# Fitting a nanobody to a Campylobacterales peptidase C-terminal domain

The site considered here mixes chemistries. Its β-strands display aromatic and aliphatic side chains beside polar ones, with charged loops and a helical stretch at the margins. A binder has to cover the greasy parts while leaving partners for any polar groups it buries. The target is a peptidase C-terminal archaeal/bacterial domain-containing protein from a Campylobacterales bacterium, and the sequence may represent just one domain. All structures and binding effects here are model predictions, so experiments might show something different.

Target sequence: MRNLKQAGYNYMSTRGTLLKRGHYKTFKVFFYKGNSYAIFGTGDKSVKDLDVQVYDKDWNVVAEDYANSGPIYAVQVSPEQTGVFYVRTSMYDGKGYFFQTIGWK

Starting nanobody (VHH, 117 residues): QVQLQESGGGLVQPGGSLRLSCAASGSNLDIGLMGWYRQAPGKQRELVAAIFSFGSTYYADSVKGRFTISRDNAKNTVYLQMNSLKPEDTAVYYCTAFNFGGNRWYWGQGTQVTVSS

The two are predicted to dock like this:
């Protein structure tokens, strides 16, 4: 269990893949209750609109970003339970490669 | 509530440089991402550069090698150093930030950058 007393966010992961319009990629992650997770995504120049949804182990939506139209997204999750979560990135417009970075504090 | 205040825009000749600044202020600040969009007349707004609180960056292909984004986390301030400016860089530049303290995006009022002979 990582200690959150330190200032700033700690780096967790960077993942990514190629997506076409209308497709999505879901990354399985393990989150600990008590941490605050920051999830960021960016696409290359051919990406126009990326969105993110975060689901708990039972596939309930716990966070999402539809408010920023464009090739980046950001969302924060403070898990109510330690366990598996799913981070789904959707390509609603454009196509191309994206990178997702997760940090925590 | 978070407010973003841009500064540093202006008129410059091709090949010149400008440095934009944007400071976030307000309550419950936990700014995880800051960035710059631009919008030229008659065009859609495009993302120019973004910087995460961890230091990771994004640049549009059209500005790679010419623009550098940086941030001062203690001041909640982002900077955009724009070198080798071209007429195509002429636009209103908007600061944006994502505040984890309310899971919300914020936008500045914009600053004009004009690159002209």

Numbering runs sequentially along each chain and follows no antibody scheme. Each variant is made from, and compared with, the best design so far, called the parent.

At the start, the binder's Phe52, Phe54 and Phe100 surround target Phe40, while its Leu33, Leu47 and Trp105 meet target Ile72. Polar links include a salt bridge from binder Asp30 to target Lys105 and hydrogen bonds from binder Tyr37 and Trp105 to target Asn68 and Asp65, respectively.

## The binder's loops over the strands

F98W, in CDR3, is predicted to bind worse. The parent's Phe98 rests against target Ala74 and Val75, but with tryptophan the model cannot place the binder reliably. The larger ring may be hard to accommodate among these particular neighbors, though no contacts are available to confirm that.

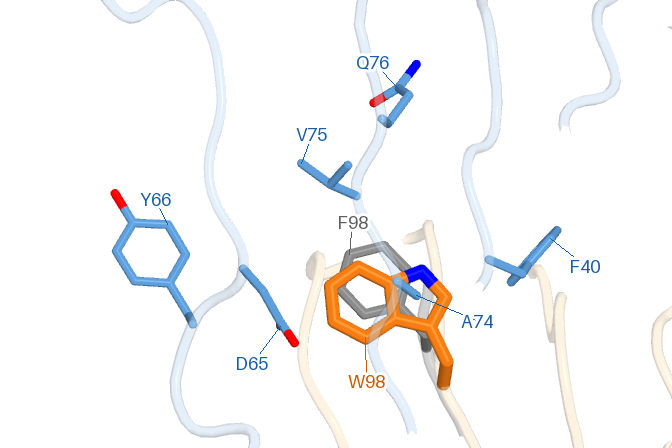
F98W near target Phe40, Ala74, Val75 and Gln76, with the old side chain gray, the new one orange and target residues blue. Dashes in these pictures mark polar contacts in a single prediction; the description keeps to bonds found in a majority of the models.

Combining F54D and Y58E in CDR2 with F98L in CDR3 gives a far poorer predicted binder. In the parent, Phe54 lies against target Tyr9, Phe40 and Thr101, and Tyr58 skims Thr42, Gly43 and Pro71. The variant has no dependable pose. Placing a carboxylate among aromatic rings is plausibly costly, but three rings disappear together and the blame cannot be divided.

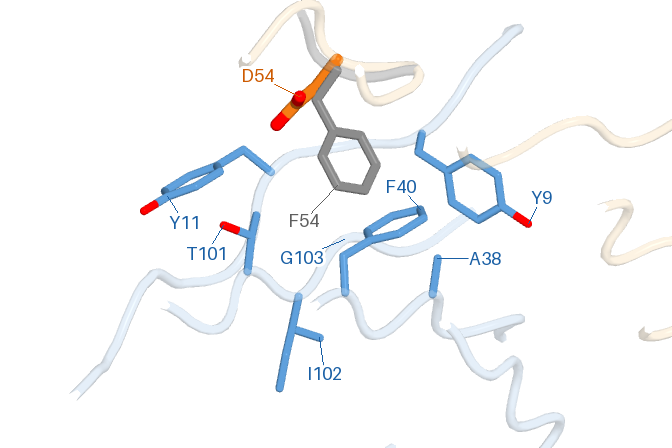
F54D, with the variant laid onto the earlier design's pose, near target Tyr9, Phe40 and Thr101.

Y58K alone leaves predicted binding about the same. Where tyrosine made only glancing contact, lysine lies along target Pro71 and hydrogen-bonds to the backbone of Gly43. The new bond may merely repay the cost of restraining a flexible side chain. The starting design remains the parent.

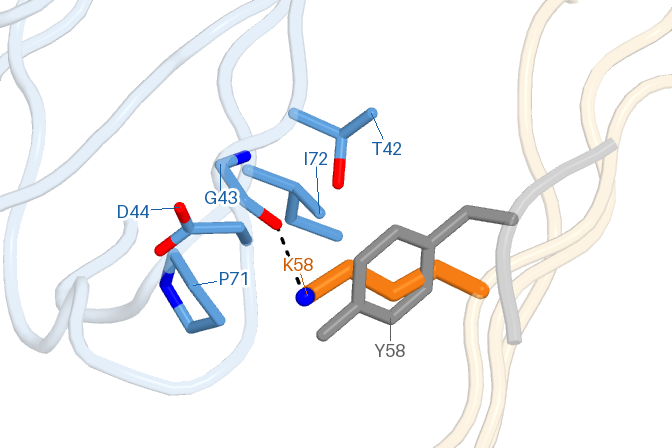
Y58K beside target Gly43, Pro71 and Ile72.

The pair G32E and F54S is strongly disfavored by the calculation. Gly32, in CDR1, sits just within reach of target Phe40, which Phe54 also contacts. The variant puts a charge beside that ring and replaces its aromatic partner with a small hydroxyl side chain. Either could explain why no trustworthy complex emerges.

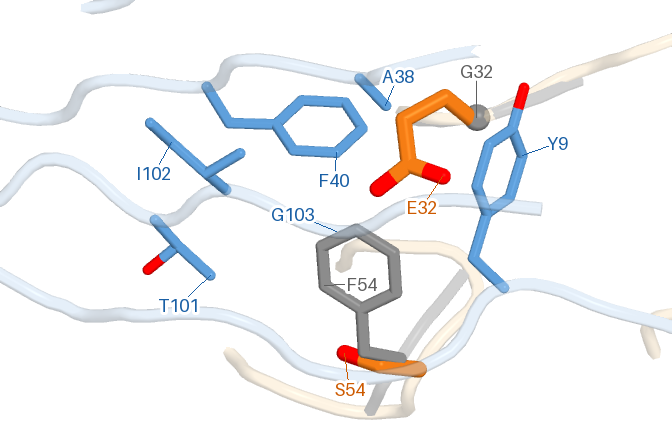
F54S and G32E, with the variant laid onto the earlier design's pose, near target Tyr9, Ala38 and Phe40.

With L33F in CDR1 and S53D in CDR2, the nanobody is expected to be a much weaker binder. Leu33 originally meets target Ile72, and Ser53 grazes Tyr9. The variant's placement is uncertain, so crowding at position 33 and an unpartnered charge at 53 both remain possible causes.

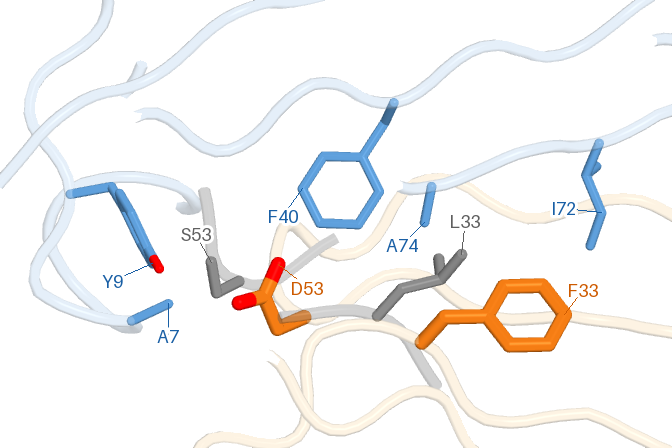
S53D and L33F among target Tyr9, Phe40 and Ile72.

F52Y in CDR2, together with F98P and N103L in CDR3, is predicted to bind far worse. Phe52 had covered target Phe40 and Thr42, and Asn103 had hydrogen-bonded to the backbone of Gln76. Leucine's side chain cannot make that bond, proline may distort CDR3, and tyrosine adds a hydroxyl that needs a partner. The model settles on no reliable arrangement, and the effects cannot be separated.

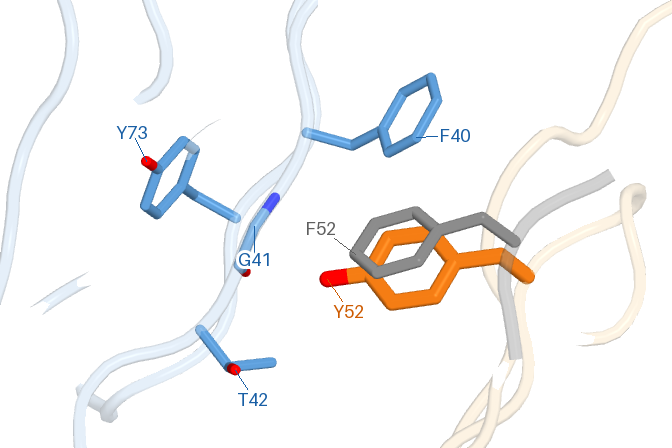
F52Y next to target Phe40, Gly41 and Thr42.

F52D by itself is a poorer predicted binder, again without a credible pose. A short, charged side chain probably cannot replace the nonpolar cover that phenylalanine gives target Phe40 and Thr42. The parent is retained.

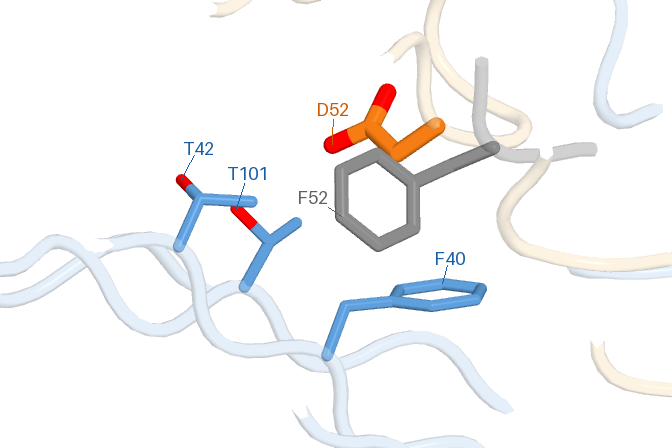
F52D near target Phe40, Thr42 and Thr101.

## CDR1 and CDR2 around target Phe40 and Thr42

L33V in CDR1 with S56R in CDR2 is expected to be a stronger binder. Val33 contacts target Phe40 where leucine met Ile72, and binder Phe52 now reaches Ile72. Ser56 had no steady partner, while Arg56 brushes target Thr14, Thr42, Phe99 and Thr101. The smaller valine may let the hydrophobic surfaces fit more closely, although neither substitution is isolated here. Both enter the new parent.

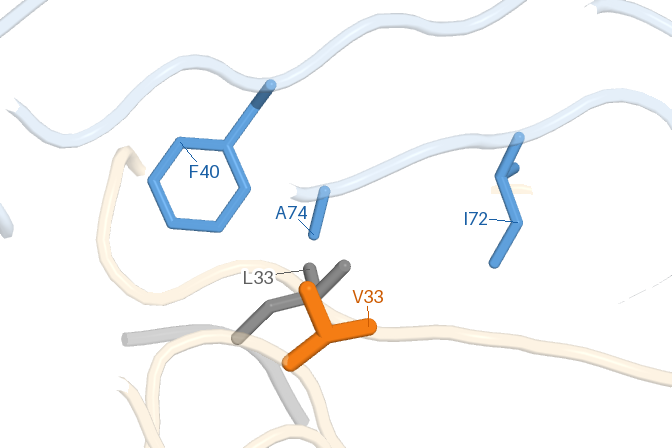
L33V beside target Phe40, Ile72 and Ala74.

Adding F54N and Y58M makes a far poorer predicted binder. In this parent, Phe54 contacts target Leu4, Tyr9, Phe40 and Thr101, and Tyr58 leans on Pro71 and Ile72. Both rings go, and the binder can no longer be positioned with confidence. Every polar replacement of Phe54 so far has accompanied a large predicted loss, though always alongside other substitutions.

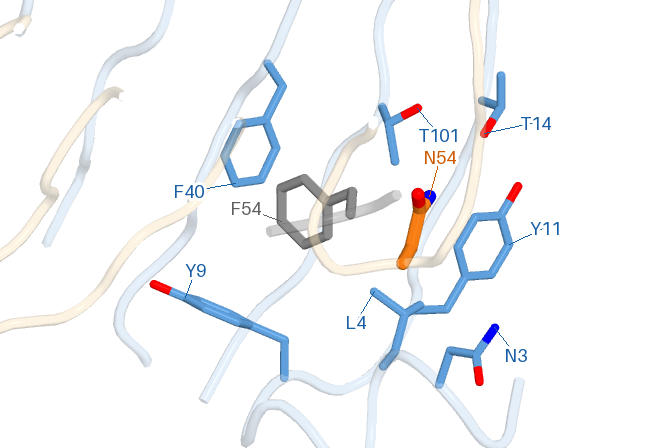
F54N among target Leu4, Tyr9, Phe40 and Thr101.

R56T is neither favored nor disfavored to any clear degree by the calculation. Arginine's loose contacts shrink to a light touch on target Thr42. This suggests that Arg56 contributes little in this parent, and points toward Val33 as the source of the earlier gain. Arginine stays.

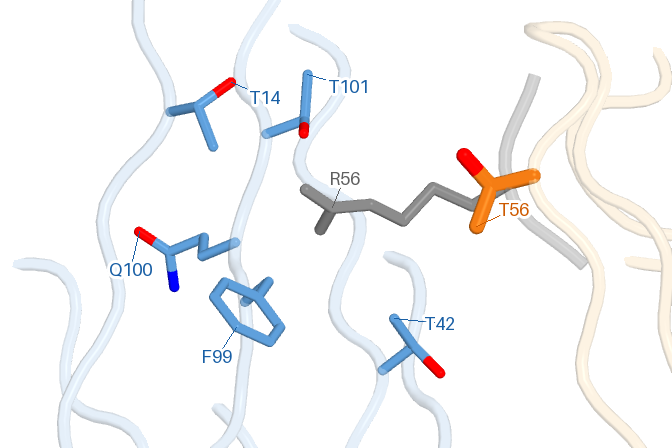
R56T near target Thr14, Thr42, Phe99 and Thr101.

G32A is predicted to bind better. Glycine hardly reached target Phe40, whereas alanine's methyl sits against the ring, probably filling a small gap and perhaps steadying CDR1. Binder Phe100 gains contact with target Ser36, Tyr37 and Lys105. The shift costs binder Asp30 its hydrogen bond to Tyr9, Phe52 its contact with Thr42 and Phe54 its contact with Thr101. Ala32 is carried forward.

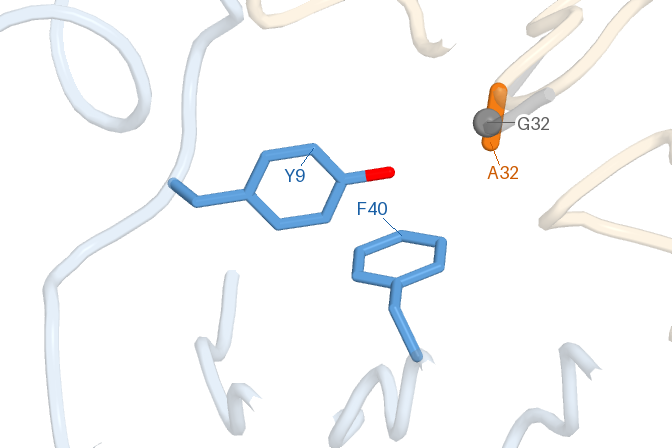
G32A beside target Tyr9 and Phe40.

## The polar edge at target Lys105 and Thr101

D30K, in CDR1, is heavily disfavored by the calculation. The salt bridge to target Lys105 gives way to two positive charges close together, and binder Phe100 loses its contacts with Ser36, Tyr37 and Lys105. Trading attraction for repulsion is the likely cause, and new contacts at target Phe40 and Ile72 do not compensate.

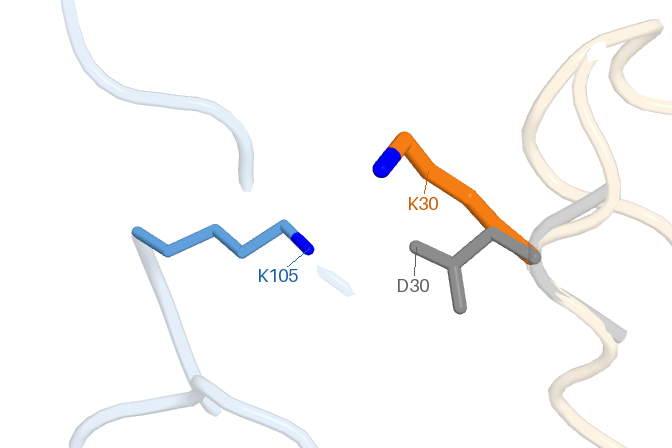
D30K facing target Lys105.

R56N is expected to be a much weaker binder. In the Ala32 parent, Arg56 lies against target Thr42 and hydrogen-bonds to Thr101. The shorter asparagine does neither and only grazes Asn3. Binder Tyr37 also loses close packing with target Asn68, and Phe100 pulls away from target Ser36 and Tyr37. Threonine was tolerated when arginine was loosely engaged, so position 56 may matter more in the present arrangement. The parent is unchanged.

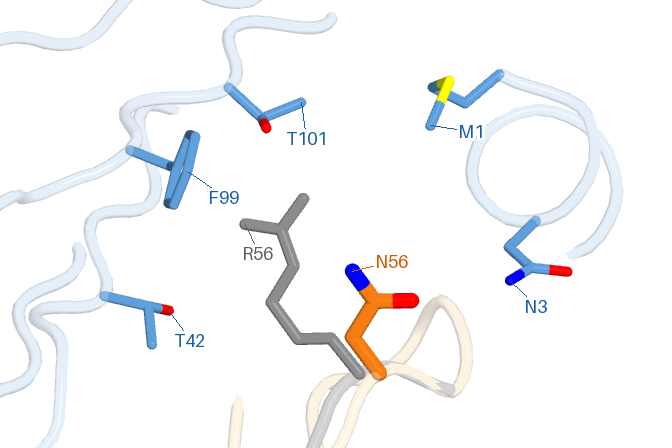
R56N near target Asn3, Thr42 and Thr101.

## The Ala74 strand and the Gly43 loop of the target

F98W, made in the current parent, is favored by the calculation. Tryptophan keeps phenylalanine's contacts with target Ala74 and Val75, extends to Phe40 and Gln76, and hydrogen-bonds to the Ala74 backbone, a bond that its indole NH can offer and a phenyl ring cannot. The backbone of binder Gly101 also bonds to Gln76, and Asn103 reaches Val75.

The same substitution was disfavored in the starting design. Since then the binder has acquired Ala32, Val33 and Arg56, and the smaller residue at 33 may have made room for the indole. A rejected substitution can therefore deserve another test once its neighbors change. Trp98 joins the parent.

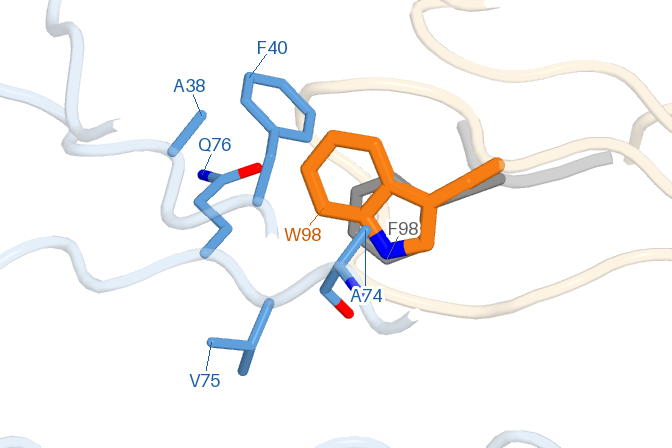
F98W against target Phe40, Ala74, Val75 and Gln76.

R56H and Y58R in CDR2, with G101R in CDR3, give a better predicted binder. Tyr58 had rested on target Thr42 and Pro71. Arg58 lies along Pro71 and Ile72 and hydrogen-bonds to the backbone of Gly43, Asp44 and Val47. A guanidinium group can engage several carbonyls at once, which may explain why it appears to suit this loop when lysine was merely neutral.

His56 keeps the Thr42 contact but drops the bond to Thr101. Arg101 sits near the like-charged target Lys105, and the backbone bond to Gln76 passes from binder position 101 to Phe100. Arg58 is the most tempting explanation for the gain, but no variant isolates it. All three substitutions are carried forward.

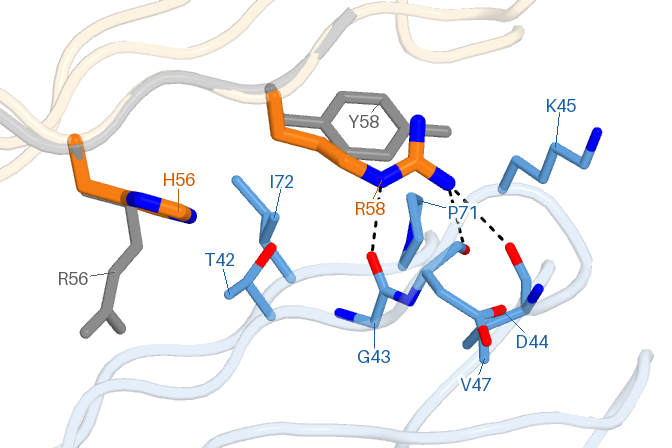
Y58R and R56H beside target Thr42, Gly43, Asp44, Val47 and Pro71.

## Target Phe40 and the N-terminal segment

A32L is predicted to bind far worse. Leucine contacts target Tyr9 instead of Phe40. Binder Trp98 loses both its Phe40 contact and its bond to Ala74, and Phe100 loses its backbone bond to Gln76. A new salt bridge from binder Asp61 to target Lys45 and a restored bond from Asp30 to Tyr9 do not make up the difference. The space that suits a methyl group is apparently too small for leucine.

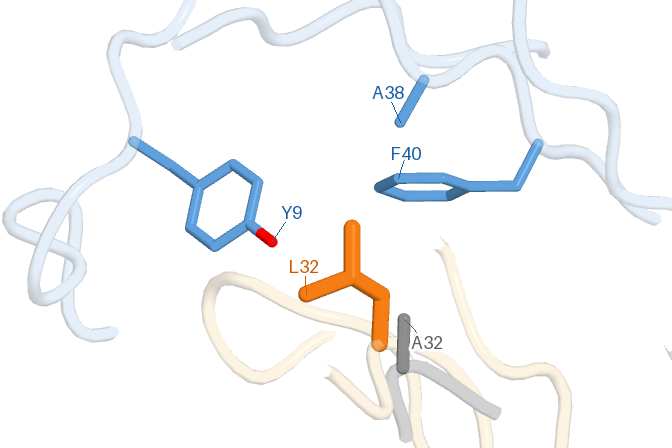
A32L among target Tyr9, Ala38 and Phe40.

F54M is also a far poorer predicted binder. Phenylalanine here contacts target Asn3, Leu4 and Phe40, and methionine keeps the latter two while reaching Thr101. Elsewhere, binder Tyr37 loses its bond to the Ser69 backbone, and Phe100 its bond to Gln76. The local contacts hardly explain so large a drop, but a rigid ring may hold the binder in place better than a flexible chain. Phe54 stays.

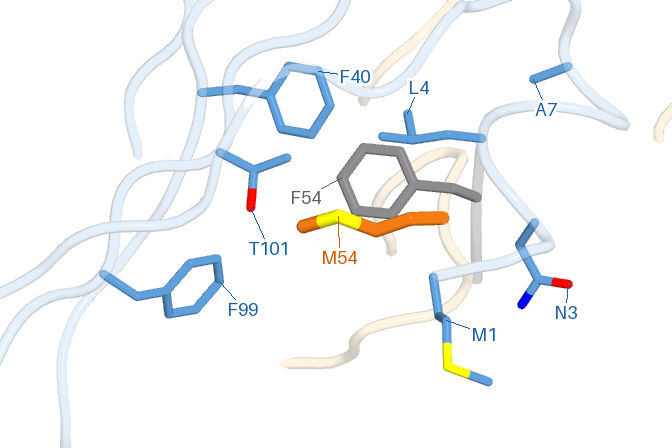
F54M near target Asn3, Leu4, Phe40 and Thr101.

## What this target wants from a binder

The best design overall carries G32A, L33V, S56H, Y58R, F98W and G101R. It is predicted to bind far better than the starting nanobody, and its interface is modelled with confidence.

Final sequence: QVQLQESGGGLVQPGGSLRLSCAASGSNLDIAVMGWYRQAPGKQRELVAAIFSFGHTRYADSVKGRFTISRDNAKNTVYLQMNSLKPEDTAVYYCTAWNFRGNRWYWGQGTQVTVSS

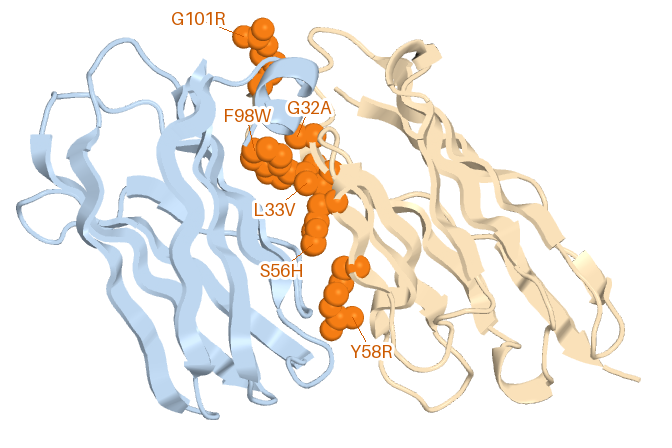
The whole final complex, with the target pale blue, the binder pale orange and side chains that differ from the start as orange spheres.

The predictions favor a close-fitting hydrophobic cluster around target Phe40. On the binder, that means small nonpolar residues at 32 and 33, phenylalanines at 52 and 54, and tryptophan at 98 in the company of Ala32 and Val33. Binder Phe100 and Leu47 extend the covered surface toward target Tyr9 and Ile72, respectively, though neither was varied.

Around this core, the calculations favor an acidic residue at binder position 30 opposite target Lys105. The best design also bonds to exposed target backbone, through Arg58 at the Gly43 loop, Trp98 at Ala74 and Asn103 at Gln76. Position 56 appears to benefit from a side chain that reaches Thr42, while Arg101 has no demonstrated value of its own.

The predictions argue against a positive charge at 30, a bulky residue at 32, aspartate at 52, asparagine at 56 and loss of the ring at 54, even to another hydrophobic side chain.